The starting design was a minibinder of 85 residues, modeled against uroporphyrin-III C-methyltransferase from Legionella.

Target sequence: MRNIQLCRVYEPPSSKKGVWLLVDRLWPRGLKKEALAFDVWLKDIAPSPSLRTWFNHDPDKWVEFADKYINELKDKSELITHILEKAQNSDLVLFYAAKDKQHNHARVLKAVLESWPKRPEFKE

Starting binder sequence: MRLTREEREREAEERIRLAWEAYDRLKPYADKIFSFIELEMPKGGRLLVYIVVLFRGRSYRFKLRSEEDLERAVREIEEEIRRAQ

A model of the two together, with the target as the first chain:
Amino acid sequence: MRNIQLCRVYEPPSSKKGVWLLVDRLWPRGLKKEALAFDVWLKDIAPSPSLRTWFNHDPDKWVEFADKYINELKDKSELITHILEKAQNSDLVLFYAAKDKQHNHARVLKAVLESWPKRPEFKE
Amino acid sequence: MRLTREEREREAEERIRLAWEAYDRLKPYADKIFSFIELEMPKGGRLLVYIVVLFRGRSYRFKLRSEEDLERAVREIEEEIRRAQ
């Protein structure tokens, strides 16, 4: 059984374990390309630009954002399957830049990956 | 002679720029392919950047070090898509 960990890019683990995935659409501001040893940058797994703009980190929109993002991820099954196969016997670490550790897309993605291919019963 | 830190940073930025450009060039095919960027930092080495494309159950991986690499990657994927029509 695979463990999936969430890490903010600005607070990385002290040692690298598992497969490190950057799950933001843009490279994190202020992070040098040499500073973290990401294995994969999964731009296409991030929320669409329109969904990100609509959400704009607004906690009042969180539940609706999660539902919309889960729906986007259903259309990315080939990408998700590839990543899960790549990390078949390894833990995954999902890296994100957002300040809000509770209301960020990486939490939703973790739930989707853990339940895949079933829709997660995501709760706030 | 080894690159300076600044030269390695500029090289890494250029290689990542090439991956973004490859991603953008392949965007018209997003209904047929998925693409993503892989990064590799050999110990003491220089950042390696790849564009990876998933198409019809196959995975295509292209190292991007130059504009020539970018053009070849895009051309090869476009040809694969044409062959499948």

The binder's first strand lay alongside a target loop, with backbone hydrogen bonds from binder Ile37 to target Trp41 and from binder Leu39 to target Asp39. On one side, binder Phe34, Phe36 and Leu54 rested against the target helix bearing Glu78, Leu79 and His82. On the other, the binder's first helix ran past target Lys32, Lys33, Glu34, Trp41, Lys43 and Asp44.

All structures and binding effects described here were computed, and none was tested by experiment. Each variant was built from and compared with the best design up to that point, called the parent.

## Variant 1: positions 9 and 16

The first variant changed glutamate 9 to tryptophan and isoleucine 16 to tyrosine, both in the binder's first helix. Glu9 had formed a salt bridge with target Lys32 while lying near the like-charged Glu34, and Ile16 had touched target Lys33 and Trp41.

Predicted binding was reduced, and the starting design remained the parent. The variant could not be placed reliably on the target. Losing the charge pair or adding bulky rings may have been responsible.

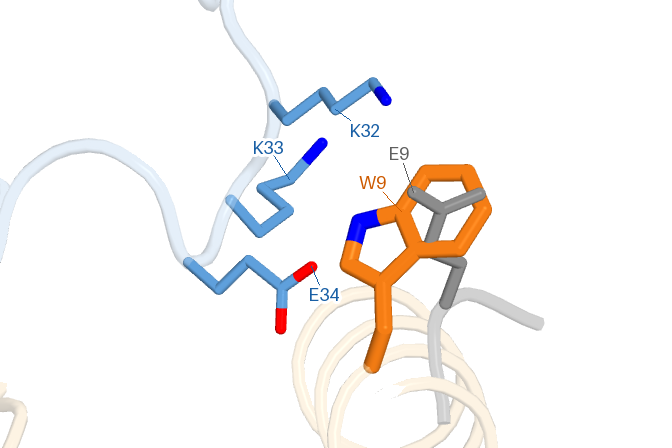
Glutamate 9 to tryptophan, with the old side chain in gray, the new one in orange, and target Lys32, Lys33 and Glu34 in blue. Each close-up shows one of several predicted models, with close polar atoms joined by dashes; some don't hold up in repeat predictions, and the text doesn't count them.

## Variant 2: positions 38 and 56

Glutamate 38 to aspartate, in the first strand, was paired with arginine 56 to lysine, in a loop. Glu38 had contacted target Val40 and formed a salt bridge with Lys86, whereas Arg56 only grazed target Glu78.

The pair reduced predicted binding and left no dependable model of the complex. Both charges were preserved, so reach may have mattered: the shorter aspartate might fall short of Lys86.

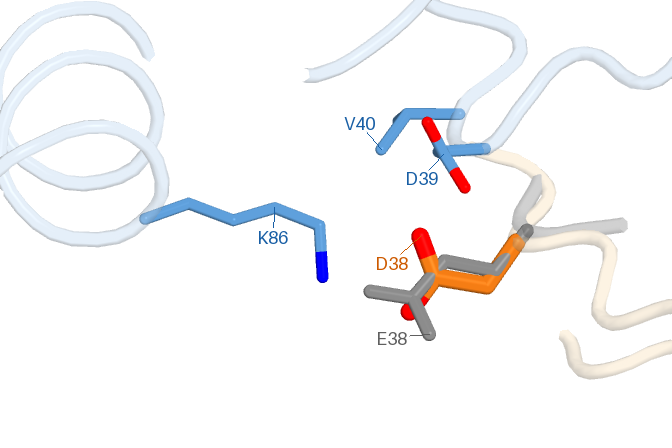
Glutamate 38 to aspartate, beside target Asp39, Val40 and Lys86.

## Variant 3: positions 39 and 54

Two strand residues changed, leucine 39 to tyrosine and leucine 54 to phenylalanine. The Leu39 side chain had lain against target Trp27 and Phe38, and Leu54 against target Glu78, Leu79 and His82.

Predicted binding was reduced, with the binder's placement uncertain. Either aromatic ring might have fitted poorly in a space that suited leucine.

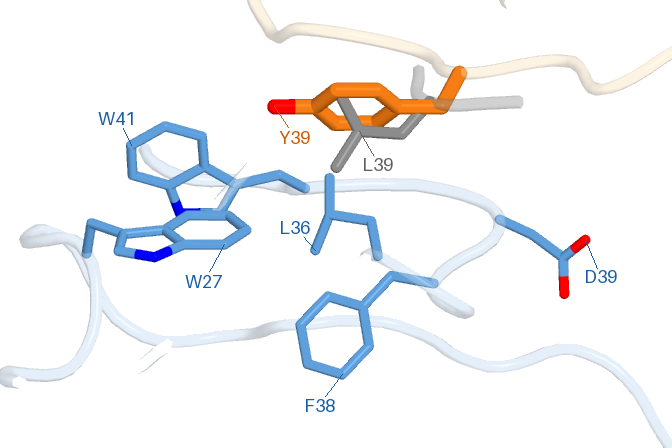
Leucine 39 to tyrosine, among target Trp27, Phe38, Asp39 and Trp41.

## Variant 4: positions 34 and 35

This variant changed phenylalanine 34 to alanine and serine 35 to alanine in the first strand. Phe34 had touched target Lys76, Glu78 and Leu79, while Ser35 made only glancing contact with target Asp44.

Predicted binding was greatly improved, and the variant became the parent. Ala34 retained contact with Leu79, Ala35 brushed Asp44 and Leu79, and binder Glu38 lost contact with target Val40. This sparser interface did not explain the gain, and neither substitution could be credited alone.

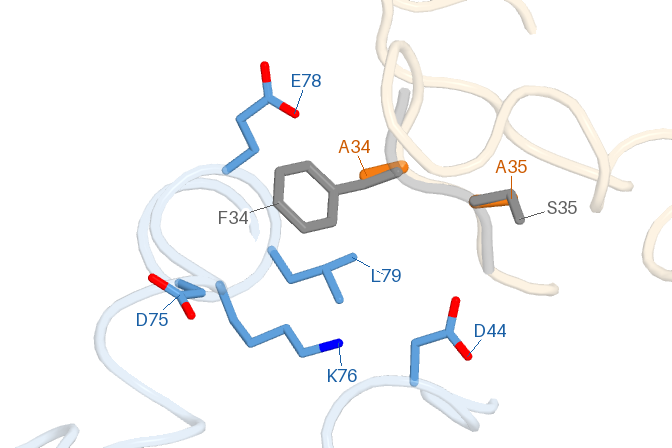
Phenylalanine 34 to alanine and serine 35 to alanine, near target Asp44, Lys76, Glu78 and Leu79.

## Variant 5: positions 8 and 54

Arginine 8 to methionine, in the first helix, came with leucine 54 to valine. In the new parent, Arg8 scarcely reached target Glu34, and Leu54 leaned on target Glu78 and His82.

A large reduction in predicted binding followed, and no trustworthy pose emerged. Since Arg8 had made so little contact, the likelier cause was that valine could not reach across to the target helix.

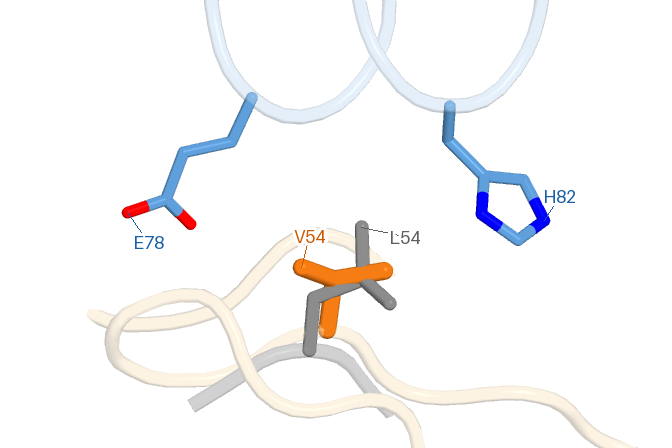
Leucine 54 to valine, opposite target Glu78 and His82.

## Variant 6: positions 34 and 41

Alanine 34 to phenylalanine restored the original ring, and methionine 41 to arginine altered a binder loop. Ala34 had touched target Leu79, and Met41 had rested against target Glu34.

Together they greatly improved predicted binding, giving a new parent that carried Phe34, Ala35 and Arg41. Phe34 again spanned target Lys76, Glu78 and Leu79, and Arg41 formed a salt bridge with Glu34. Binder Glu9, Phe36 and Leu54 gained contacts with target Lys33, Ile83 and Leu79, respectively, and the charge of Glu9 no longer sat close to that of Glu34. Better charge matching and fuller coverage of the helix could both have contributed.

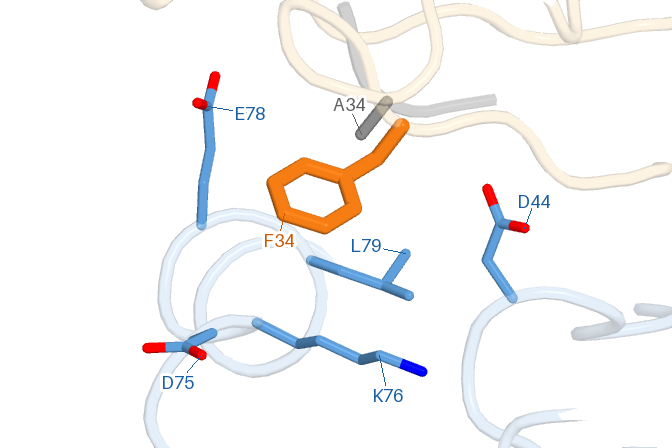
Alanine 34 to phenylalanine, beside target Lys76, Glu78 and Leu79.

## Variant 7: positions 36 and 54

The substitutions were phenylalanine 36 to aspartate and leucine 54 to glutamine. From the first strand, Phe36 had nestled among target Val40, Leu42, Leu79, His82 and Ile83, with Leu54 covering the adjoining Glu78, Leu79 and His82.

Predicted binding was sharply reduced, and the binder found no convincing position. This largely hydrophobic patch probably could not repay the cost of stripping water from polar groups, especially a charged aspartate.

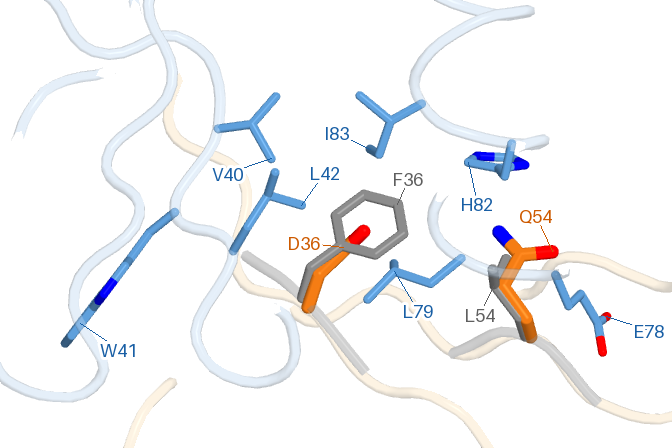
Phenylalanine 36 to aspartate and leucine 54 to glutamine, overlaid on the parent's pose near target Val40, Leu42, Leu79, His82 and Ile83.

## Variant 8: positions 23 and 54

Tyrosine 23 to glutamate, in the first helix, accompanied leucine 54 to glycine. Tyr23 had lain against target Lys43 and Asp44, hydrogen bonding to the latter, and Leu54 had contacted target Glu78, Leu79 and His82.

This variant had much reduced predicted binding and adopted a different pose. Glu23 ended up near the like-charged target Asp39, and Gly54 made no lasting contact. Removing both supports probably undermined the original arrangement.

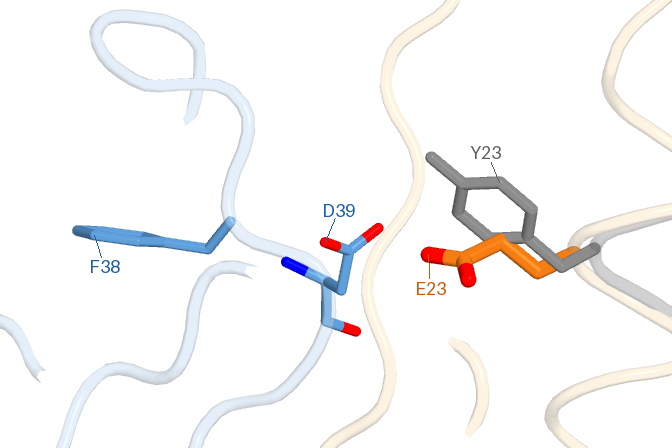
Tyrosine 23 to glutamate near target Phe38 and Asp39, with the parent binder overlaid on the variant's pose.

## Variant 9: positions 9 and 12

Glutamate 9 to tryptophan was combined here with alanine 12 to histidine, a helical turn away. Glu9 had touched target Lys32 and Lys33 and hydrogen bonded to the backbone of Lys33 and Glu34. Ala12 had sat against Glu34.

Predicted binding was greatly reduced. Trp9 touched only Glu34, and His12 had no stable partner. Binder Arg41 lost its salt bridge, while Ile16 and Phe36 lost contact with target Trp27 and Ile83, respectively. Tryptophan cannot accept hydrogen bonds as glutamate does, which may have hurt both here and in variant 1, though it was never tried alone.

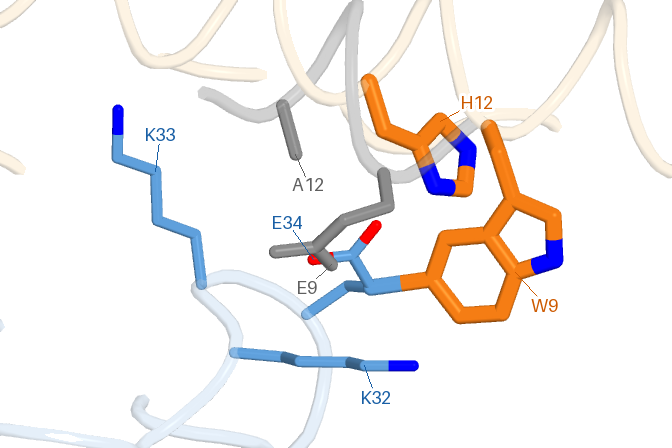
Glutamate 9 to tryptophan and alanine 12 to histidine, facing target Lys32, Lys33 and Glu34.

## Variant 10: positions 34 and 38

The first strand received phenylalanine 34 to tyrosine and glutamate 38 to phenylalanine. Phe34 had covered target Lys76, Glu78 and Leu79, and Glu38 had paired with target Lys86.

The result was a large reduction in predicted binding, with a shifted pose. Tyr34 touched Glu78 and hydrogen bonded to the backbone of target Asp75, and Phe38 met target Asp39 and Val40. These contacts apparently did not offset losing the Lys86 salt bridge and the hold of binder Glu9 on target Lys32 and Lys33.

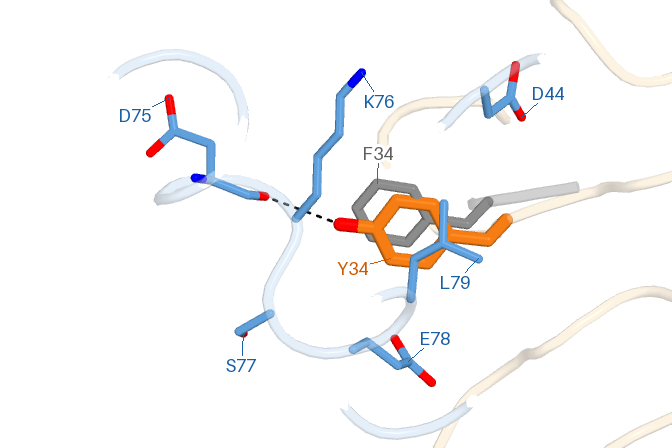
Phenylalanine 34 to tyrosine, near target Asp75, Lys76, Glu78 and Leu79.

## Variant 11: positions 34 and 54

Next came phenylalanine 34 to valine and leucine 54 to arginine. Both old residues had touched target Glu78 and Leu79, with Phe34 also reaching Lys76 and Leu54 reaching His82.

Predicted binding was strongly reduced. Val34 kept Glu78 and Leu79, while Arg54 traded leucine's packing for a salt bridge with Glu78. Among other changes, binder Glu38 gained a hydrogen bond to target His82, but Gly57 lost its bond to Glu78 and Phe36 parted from Ile83. Because an improved variant had carried an even smaller residue at position 34, arginine was the likelier cause.

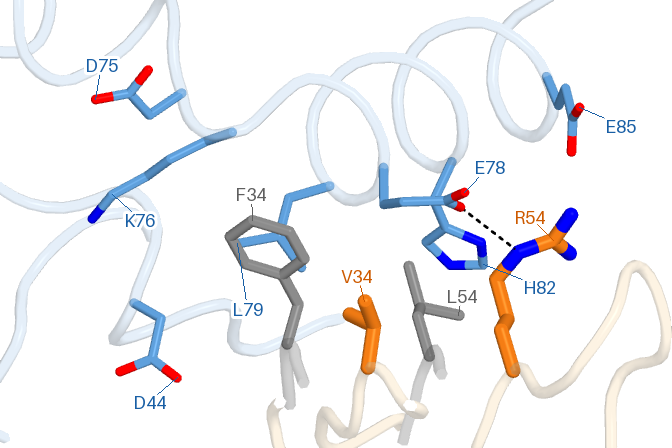
Phenylalanine 34 to valine and leucine 54 to arginine, along target Lys76, Glu78, Leu79 and His82.

## Variant 12: position 39

Leucine 39 to lysine was made alone. Leu39 had touched target Phe38 and shared a backbone hydrogen bond with target Asp39.

This substitution greatly reduced predicted binding and left the pose unresolved. Lysine can make the same backbone bond, so the difficulty probably lay in placing a charge against an aromatic surface. Together with variant 3, this suggested a preference for a nonpolar side chain of moderate size.

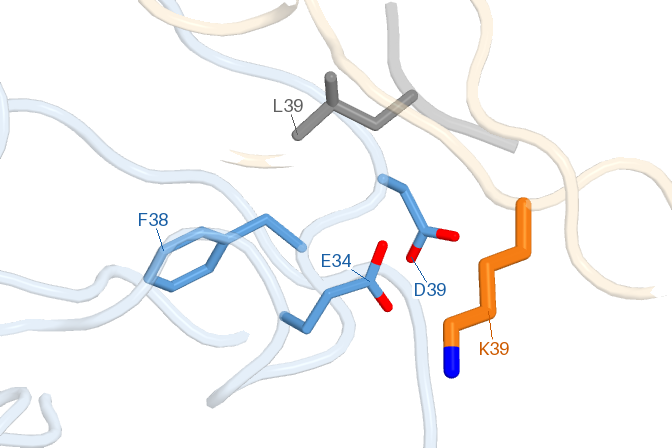
Leucine 39 to lysine, overlaid on the parent's pose beside target Glu34, Phe38 and Asp39.

## Variant 13: position 59

In the third strand, serine 59 to glutamate replaced a residue that had only skimmed target His82.

Predicted binding was essentially unchanged, so the parent was kept. Glu59 lay against His82, hydrogen bonded to it and formed a salt bridge with target Lys86. The added bonds may have merely replaced interactions with water, and Lys86 already had a partner in binder Glu38.

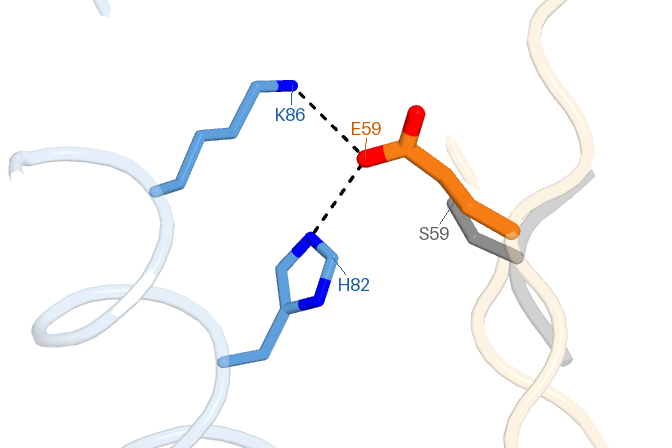
Serine 59 to glutamate, with target His82 and Lys86.

## Variant 14: positions 47 and 57

Two loop residues changed, leucine 47 to arginine and glycine 57 to alanine. Leu47 had lightly touched target Glu34, and the Gly57 backbone had hydrogen bonded to target Glu78.

Predicted binding was reduced by a wide margin. Arg47 made only faint contacts with target Glu34, Leu36, Ala37 and Phe38, and Ala57 lost the hydrogen bond. Binder Glu9, Ile16 and Phe36 also lost contacts. Glycine permits backbone angles that alanine resists, so a distorted loop was plausible, although arginine could have contributed.

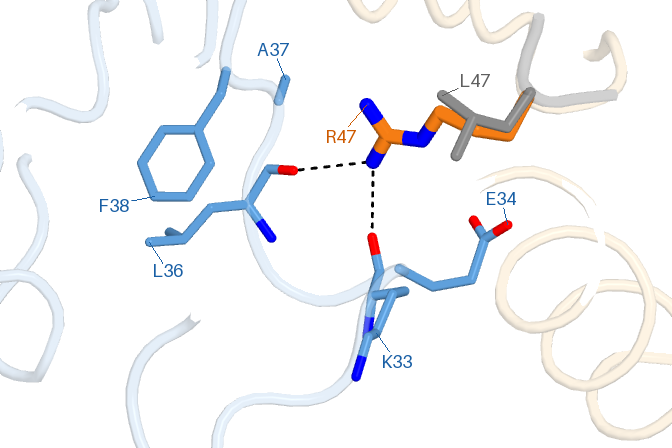
Leucine 47 to arginine, near target Glu34, Leu36, Ala37 and Phe38.

## Variant 15: position 20

Tryptophan 20 to glutamate was the sole substitution. In the parent, this first-helix residue had rested against target Trp41 and Lys43.

Predicted binding was improved, and Glu20 was carried forward. It kept contact with Trp41 and formed a salt bridge with Lys43. A complementary charge seemed to serve this spot better than a large ring.

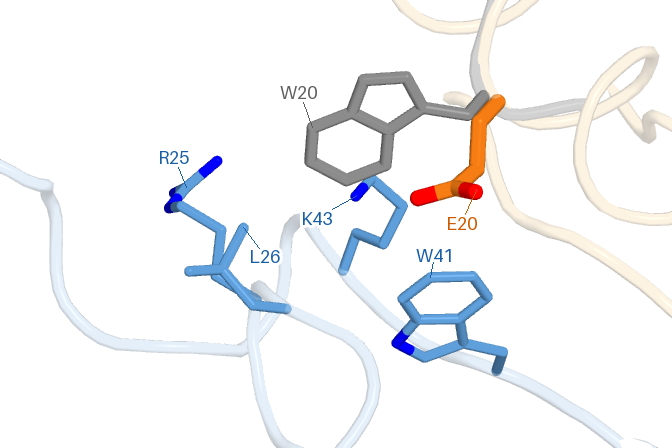
Tryptophan 20 to glutamate, with target Arg25, Leu26, Trp41 and Lys43.

## Variant 16: positions 16 and 55

Isoleucine 16 to tryptophan was joined by phenylalanine 55 to tyrosine, in the second strand. Ile16 had contacted target Trp27 and Lys33, while Phe55 just reached target Glu78.

The pair left predicted binding about unchanged and was not kept. Trp16 retained those contacts, reached target Trp41 and hydrogen bonded to Glu34, while Tyr55 stayed marginal. Binder Glu20 gained a salt bridge with target Lys33, but Glu9 lost its hold on Lys32 and Lys33, and binder Arg41 came near the like-charged target Lys16. Gains and losses may have canceled.

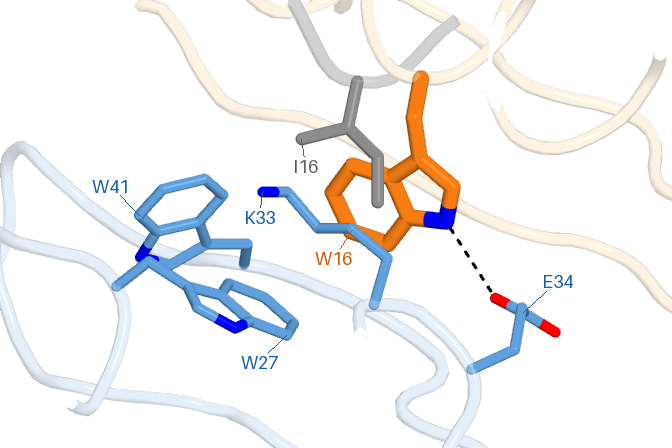
Isoleucine 16 to tryptophan, among target Trp27, Lys33, Glu34 and Trp41.

## The best design and what the predictions favored

Variant 15 was the best overall, with predicted binding greatly improved over the start. Its net substitutions were tryptophan 20 to glutamate, serine 35 to alanine and methionine 41 to arginine.

Final binder sequence: MRLTREEREREAEERIRLAEEAYDRLKPYADKIFAFIELERPKGGRLLVYIVVLFRGRSYRFKLRSEEDLERAVREIEEEIRRAQ

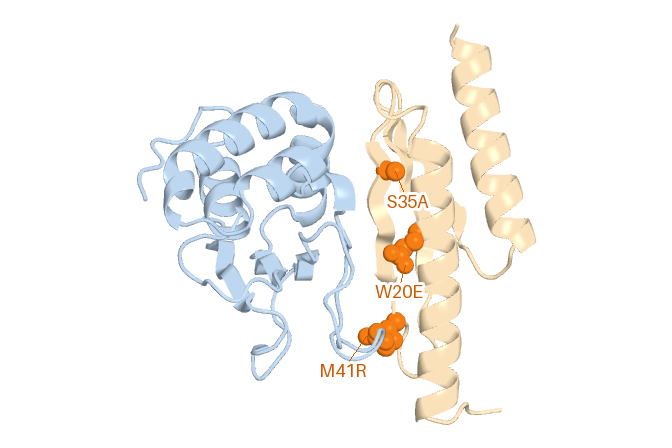
The final complex, with the target in pale blue, the binder in pale orange and the side chains that differ from the start as orange spheres.

The predictions favored a binder strand bonded through the backbone of Ile37 and Leu39 to target Trp41 and Asp39, supported by nonpolar side chains. Binder Leu39 met target Phe38, Phe36 filled the patch around target Val40, Leu42 and Leu79, and Leu54 covered the adjacent helix. Every variant that replaced Leu54 had reduced predicted binding, although each carried a second substitution. Phe34 extended this surface but appeared less essential.

Around that core, the predictions favored binder glutamates facing the target's lysines: Glu9 at Lys32 and Lys33, Glu20 at Lys43, and Glu38 at Lys86. Only Glu20 was tested in isolation. The best design also kept a small Ala12, a nonpolar Ile16, and hydrogen bonds from Tyr23 and Gly57 to target Asp44 and Glu78. The separate contributions of Ala35 and Arg41 remained uncertain, and neither was among the final model's main contacts.

The changes to avoid, by these predictions, were charged or polar residues in the nonpolar core, resized side chains at binder positions 39 and 54, and aromatic rings in place of Glu9 or Glu38. Extra contacts, such as those made at positions 16 and 59, were not enough by themselves to improve predicted binding.